Client: My target is chorismate mutase from Fusobacterium sp., possibly just one domain of it: MKEELNLEEIRKDIDRIDREMAKLFEERMNVIMKVAEYKKINNMPVKDRAREERVLEKANHIIENKKYVSGFQKILRDIMDFSCELQDEELKK

The starting antibody Fv, with its heavy and light chains, is: VH: EVQLVESGGGLIQPGGSLRLSCVVSGFTISTYSMSWIRQAPGKGLEWVSVIELSGSGYYADSVKGRFTISRDSSQNTLYLQMNSLRAEDTAVYYCARLAPEDDAWGQGTLVTVSS VL: DIQMTQSPSPLSASVGDRVTITCQASQDISDDLNWYQQKPGKAPKLLIHDASTLQAGVPSRFSGSGSGTDFTFTISSLQPEDIATYYCQQGLSWPLTFGGGTKVEIK

Folding the sequences together gives this model.
């Protein structure tokens, strides 16, 4: 027996999820600005590439459906790259 | 079961070239960074190189410009191209996945650089 | 590059002894410090990651502590099967670097 699908309801779920993702992104950036302040005070460099690779590798444990792992890693890489741009701007002050 | 199997080691004269291979099974190579670590006879461990998820390679100063790390995701295989070999490159070379809690090493392949 | 200085090397002890190995980083690495065990003719085996977290299946007699630049690895009661060389390794930045190793032998 096929499940009944309703595209309008599915799109509402996607819209709700997209709003939550945007809120989490903003929260992440606000926390990163605290990291940038810590690095500025302590005269630390912005990039820790080996540590960044470990963050990406954690997706192998967090994501249960393994076909999504590489996609999430690509997206998280972009988020981390943008975060580094913000940190670089803060450290120049 | 996770396995990493190195091959391609051997005896080579100084100035020569070798390519090491590491065939992996039990995981997808492209969702982890992968490293080469070497150990000269009777000596400690020395990290040699890594290939990041992006495909970017990083190298120890002692091998920079002479060694190239690469991978073939379709064959689940990691490579180390070693050029302009020197006596001090003589070591057992390990292929390794150095992720915490997912740490895995091969058994190594011996490279001997001698006249 | 981050230098890792490990001591003692070598170390002789009796079965049942408490064994302590120290590792010092040339700069603050937070808790990004790993401990490896290597037996003769074998690949290294990770025992402890992030300074103090034991790998699954590692006996509780192994422990690690420290943060910043100073780290300690302890075997609370040395067993014959613990004869090996132990390495610390920083995981913070490329190039990854290992300590010089501590060979633990039975008297």
């Amino acid at each position: 027996m096929k499940e009944e699908l309703n595209l309008e309801e599915i799109r509402k779920d996607i819209d709700r999820i997209d709003r939550e993702m945007a809120k989490l992104f903003e929260e992440r950036m606000n926390v990163i600005m605290k990291v940038a302040e810590y690095k500025k005070i302590n005269n630390m460099p912005v990039k820790d590439r080996a540590r960044e690779e470990r963050v990406l590798e954690k997706a192998n444990h967090i994501i249960e459906n393994k076909k999504y792992v590489s996609g999430f890693q690509k997206i998280l890489r972009d988020i981390m790259d943008f975060s580094c741009e913000l940190q670089d701007e803060e450290l120049k002050k | 079961e996770v396995q990493l199997v190195e091959s391609g080691g051997g005896l080579i004269q100084p100035g020569g070239s070798l390519r090491l291979s590491c065939v992996v099974s039990g995981f997808t190579i492209s969702t982890y960074s992968m490293s080469w670590i070497r150990q000269a006879p009777g000596k400690g461990l020395e990290w040699v190189s890594v290939i990041e998820l992006s495909g970017s390679g990083y190298y120890a100063d002692s091998v920079k410009g002479r060694f190239t790390i690469s991978r073939d995701s379709s064959q689940n295989t990691l490579y180390l191209q070693m050029n302009s070999l020197r006596a001090e490159d003589t070591a057992v070379y390990y292929c390794a996945r150095l992720a915490p809690e997912d740490d895995a090493w091969g058994q190594g392949t011996l490279v001997t650089v001698s006249s | 590059d981050i230098q890792m200085t490990q001591s003692p090397s070598p170390l002789s002890a009796s079965v049942g002894d408490r064994v302590t190995i120290t590792c010092q980083a040339s700069q603050d690495i937070s808790d990004d410090l790993n401990w490896y065990q290597q037996k003769p003719g074998k690949a290294p085996k990770l025992l402890i990651h992030d300074a103090s977290t034991l790998q699954a299946g590692v006996p509780s007699r192994f422990s690690g502590s420290g943060s910043g630049t100073d780290f300690t690895f302890t075997i609370s009661s040395l067993q014959p099967e613990d004869i090996a060389t132990y390495y610390c390794q920083q995981g913070l930045s490329w190039p990854l670097t290992f300590g010089g190793g501590t060979k633990v032998e039975i008297k």

Where does it sit?

Consultant: On a mostly helical, highly charged surface. The light chain meets target D48, A50, R51 and R54, while the heavy chain covers target E53, E57, N60, H61 and Q73. Both reach target R49. Numbering is sequential along each chain, without an antibody scheme. All structures and binding effects here come from computer prediction, not measurement.

Client: What does heavy S33R do?

Consultant: It is predicted to impair binding severely. This CDR-H1 serine hydrogen-bonds to target E57 through both side chain and backbone, whereas the arginine variant has no reliable pose. Arginine complements glutamate in charge but may be too bulky here.

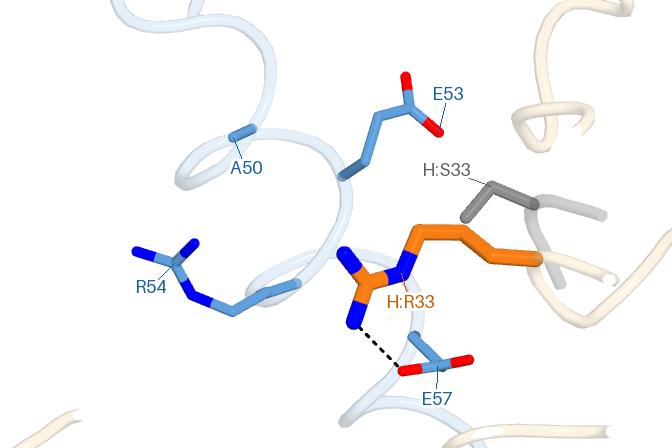
Heavy S33R beside target A50, E53, R54 and E57, with the old side chain gray, the new one orange and target residues blue. Dashes in these pictures mark polar contacts in a single prediction; the description keeps to bonds found in a majority of the models.

Client: And light L92V, in CDR-L3?

Consultant: It is predicted to be tolerated, with little change. Valine rests against target D48 as leucine does. A backbone hydrogen bond to target R51 disappears, while heavy E101 gains contact with target H61. The parent sequence stays.

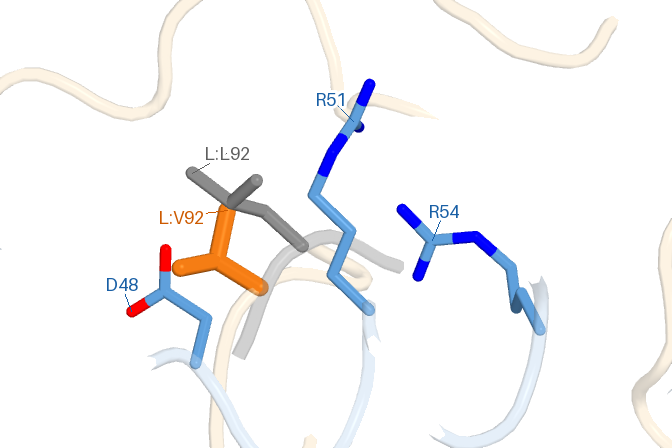
Light L92V with target D48, R51 and R54.

Client: What about heavy E52K + light D32S + light L92P + light W94Y?

Consultant: That step is predicted to be very damaging, and no dependable pose emerges. In the parent, heavy E52 forms a salt bridge with target R49, and light D32 with target R51 and R54. Both acids go, proline cannot donate a backbone hydrogen bond, and tyrosine offers less surface than tryptophan to target R49, A50 and E53. Any of these could contribute.

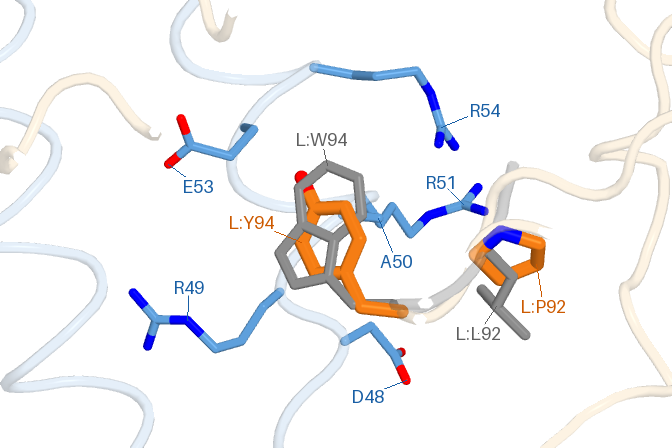
Light L92P + W94Y, laid onto the parent's pose, with target D48, R49, A50, R51, E53 and R54.

Client: Heavy D102H?

Consultant: It is predicted to weaken binding greatly. This CDR-H3 aspartate touches and hydrogen-bonds to target H61, and with histidine the placement becomes uncertain. A small acid probably partners that ring better than another ring does.

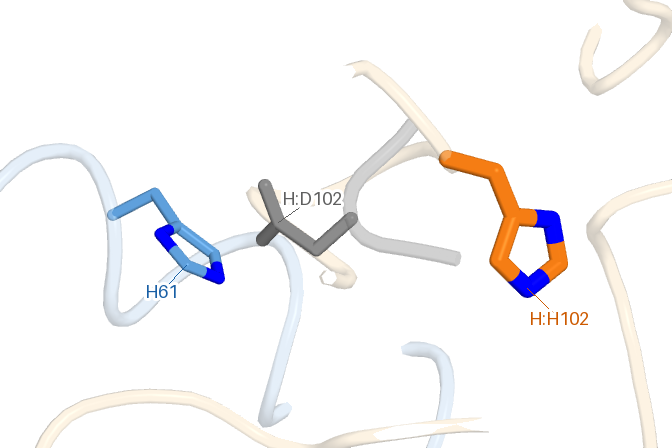
Heavy D102H with target H61.

Client: How does heavy S33K fare?

Consultant: Lysine is predicted to diminish binding. No trustworthy pose replaces the one with serine bonded to target E57, so again a long, positive side chain seems a poor fit.

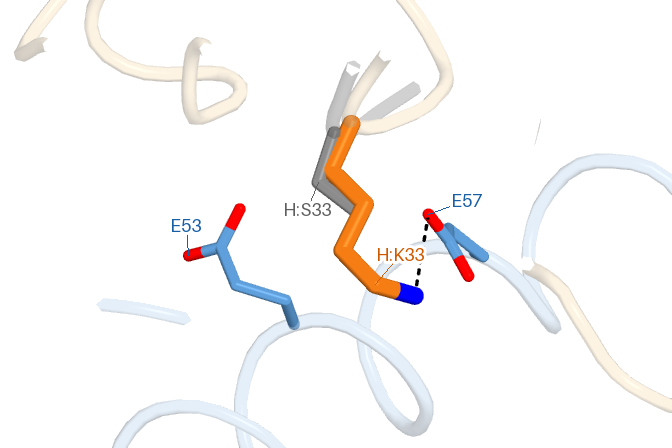
Heavy S33K with target E53 and E57.

Client: Take heavy S54M + light D28N + light L92V + light S93D.

Consultant: Together they are predicted to improve binding, and this becomes the parent sequence. Heavy S54, in CDR-H2, only grazes target R77, but methionine lies against target K74 and R77, whose long stems suit a greasy neighbor. Light 93 goes from brushing target A50 to hydrogen-bonding the backbone of target R49. Light V92 makes backbone bonds with target A50 and R51, and light N28 just reaches target M44. Heavy Y58 loses its packing on target R49. No single edit can take the credit.

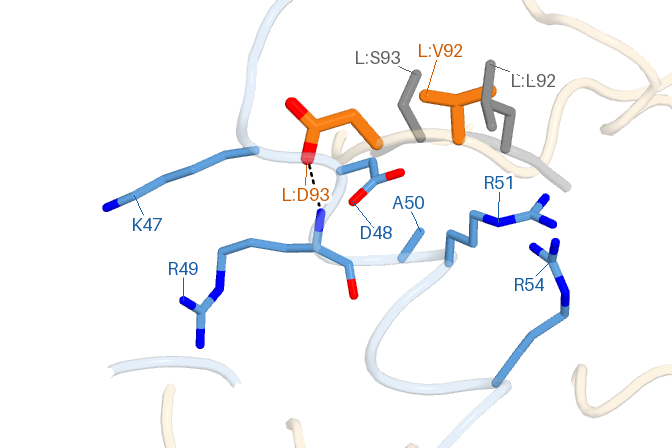
Light L92V + S93D with target K47, D48, R49, A50, R51 and R54.

Client: What happens with light G91D?

Consultant: It is predicted to strengthen binding and is carried forward. Glycine offers target R54 only a backbone hydrogen bond, while aspartate lies against it and forms a salt bridge, a likely source of the gain. Heavy S33 also picks up a hydrogen bond to that arginine, and light N28 settles against target M44.

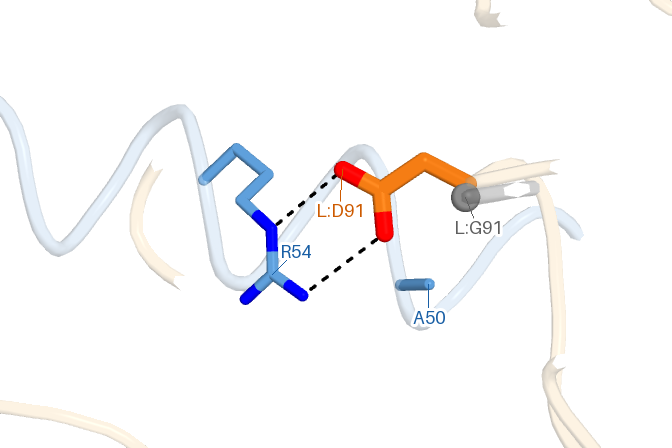
Light G91D with target A50 and R54.

Client: And light V92K?

Consultant: That edit is predicted to impair binding. Lysine keeps the backbone bonds and trades valine's packing on target D48 for a salt bridge. However, heavy S33 loses contact with target E53 and R54, and heavy M54 with target R77. Those losses may outweigh the bridge and the new bonds from light D32 and D91 to target R54.

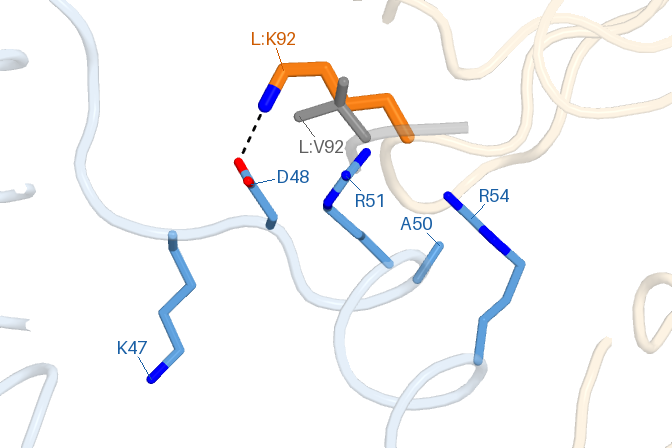
Light V92K with target K47, D48, A50, R51 and R54.

Client: What about heavy L53I + heavy Y58W + heavy A99P + light D93E?

Consultant: The set is predicted to leave binding about the same, so the parent sequence stands. Heavy I53 shifts its packing from target E53 to E57. Heavy W58 leans on target R49 without tyrosine's hydrogen bond, and heavy P99 touches target E57 as alanine does. The longer light E93 loses the bond to target R49's backbone and its contact with target K47 and D48. Gains and losses may cancel.

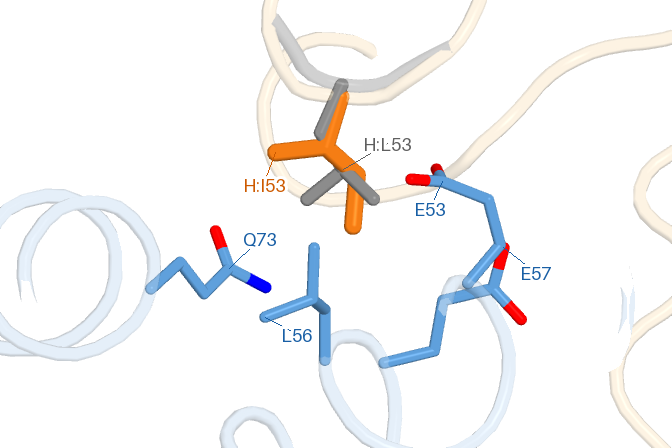
Heavy L53I with target E53, L56, E57 and Q73.

Client: Heavy S33H?

Consultant: Histidine is predicted to weaken binding. It preserves the hydrogen bonds to target E57 but drops serine's bond to target R54, and heavy A99 loses contact with target E57. Every replacement tried here is larger than serine, which suggests limited room.

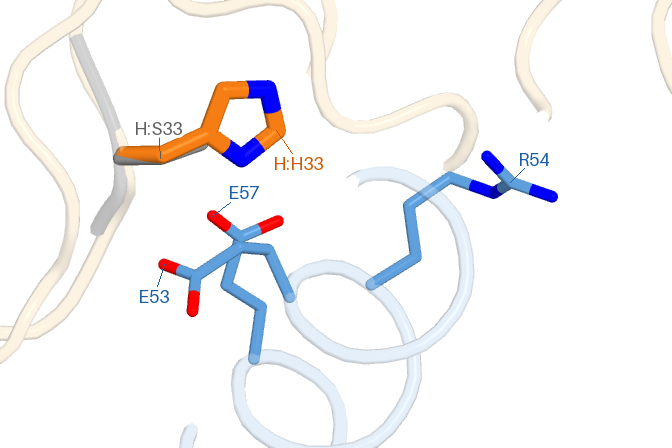
Heavy S33H with target E53, R54 and E57.

Client: And heavy S30T?

Consultant: It is predicted to be neutral and is not kept. Either residue only skims target Q73, so the extra methyl group has little to engage.

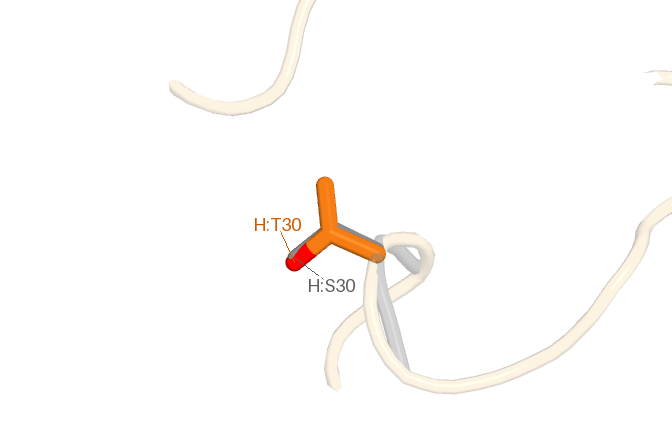
Heavy S30T, with no target residue near enough to draw.

Client: Consider heavy M54S + heavy P100L + light D32F + light V92K.

Consultant: This step is predicted to diminish binding sharply. Serine gives up methionine's contacts with target Q73, K74 and R77. Light F32 touches target R51 but cannot form aspartate's salt bridge, although light D50 supplies one. Heavy L100 meets target R54 as proline does, and light K92, already unfavorable alone, again pairs with target D48. The blame cannot be divided among them.

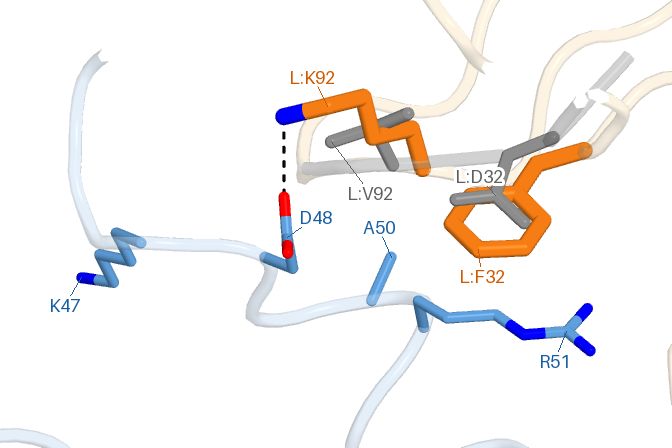
Light V92K + D32F with target K47, D48, A50 and R51.

Client: What of heavy L53N + heavy A99L + heavy D102T + light N28G?

Consultant: They are predicted to be highly damaging, leaving no credible pose. Heavy 53 turns polar where leucine lies against target L56, and heavy 99 grows beside target E57. The acid facing target H61 goes, as does the side chain touching target M44. Each is a plausible cause.

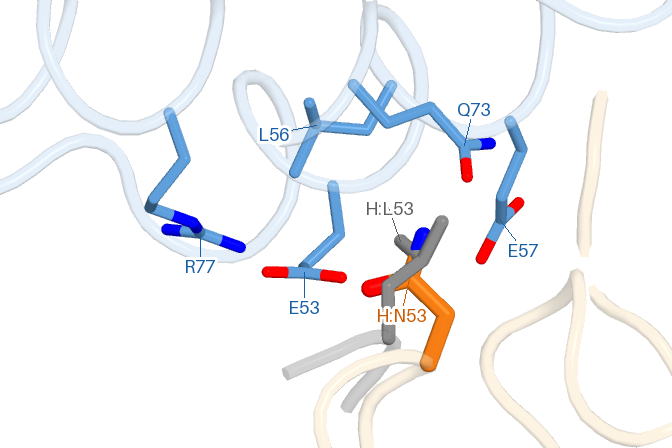
Heavy L53N with target E53, L56, E57, Q73 and R77.

Client: How does heavy D102H do on the current parent sequence?

Consultant: Once more it is predicted to impair binding severely, with the pose unresolved. The edits gained since apparently cannot make up for losing the aspartate that bonds to target H61.

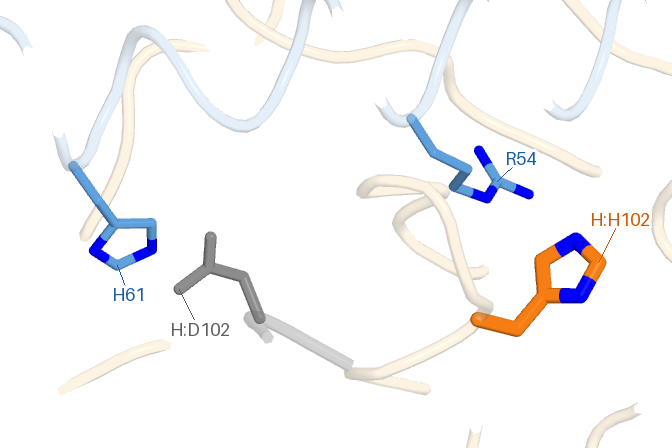
Heavy D102H, laid onto the parent's pose, with target R54 and H61.

Client: And heavy L53I alone?

Consultant: It is predicted to boost binding and joins the parent sequence. Isoleucine retains the backbone bond to target E53 and the contacts with target L56 and Q73, while its packing moves from target E53 to E57. Its branched shape may fit this helix better. That suggests its companions in the earlier step collectively offset the benefit.

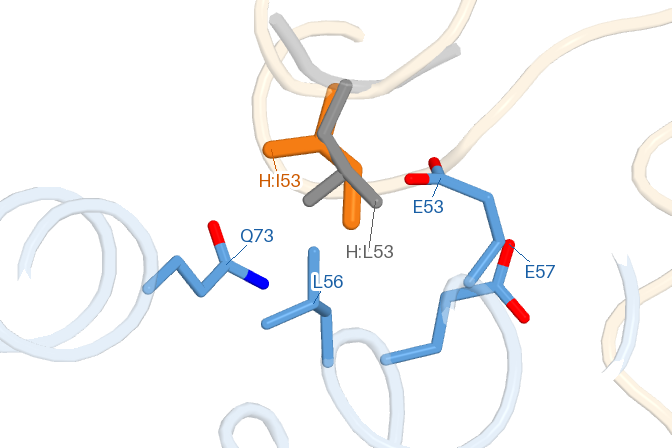
Heavy L53I alone with target E53, L56, E57 and Q73.

Client: Which design comes out best overall?

Consultant: The one with heavy L53I + S54M and light D28N + G91D + L92V + S93D. It has a confidently modelled interface and is predicted to bind far better than the start: VH: EVQLVESGGGLIQPGGSLRLSCVVSGFTISTYSMSWIRQAPGKGLEWVSVIEIMGSGYYADSVKGRFTISRDSSQNTLYLQMNSLRAEDTAVYYCARLAPEDDAWGQGTLVTVSS VL: DIQMTQSPSPLSASVGDRVTITCQASQNISDDLNWYQQKPGKAPKLLIHDASTLQAGVPSRFSGSGSGTDFTFTISSLQPEDIATYYCQQDVDWPLTFGGGTKVEIK

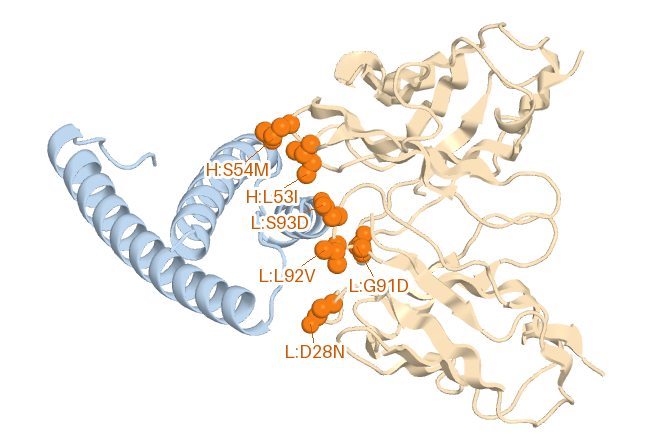
The final complex, target pale blue and binder pale orange, with side chains that differ from the start as orange spheres.

Client: So what does this target want from a binder?

Consultant: The predictions favor acids facing its arginines and histidine: light D91 at target R54, light D32 at R51, heavy E52 at R49 and heavy D102 at H61. They favor a small hydroxyl at heavy 33 beside target E57, and hydrophobic isoleucine at heavy 53 against target L56. Heavy M54, along target K74 and R77, and light D93, at target R49's backbone, belong to the favored design, though neither is assessed alone. Heavy T31 and Y32 around target N60, and light W94 over target R49, A50 and E53, complete the main contacts.

The predictions argue against bulky residues at heavy 33, histidine at heavy 102 and lysine at light 92, where valine or leucine serves. A positive charge placed beside one of this target's acids is not enough if the surrounding fit suffers.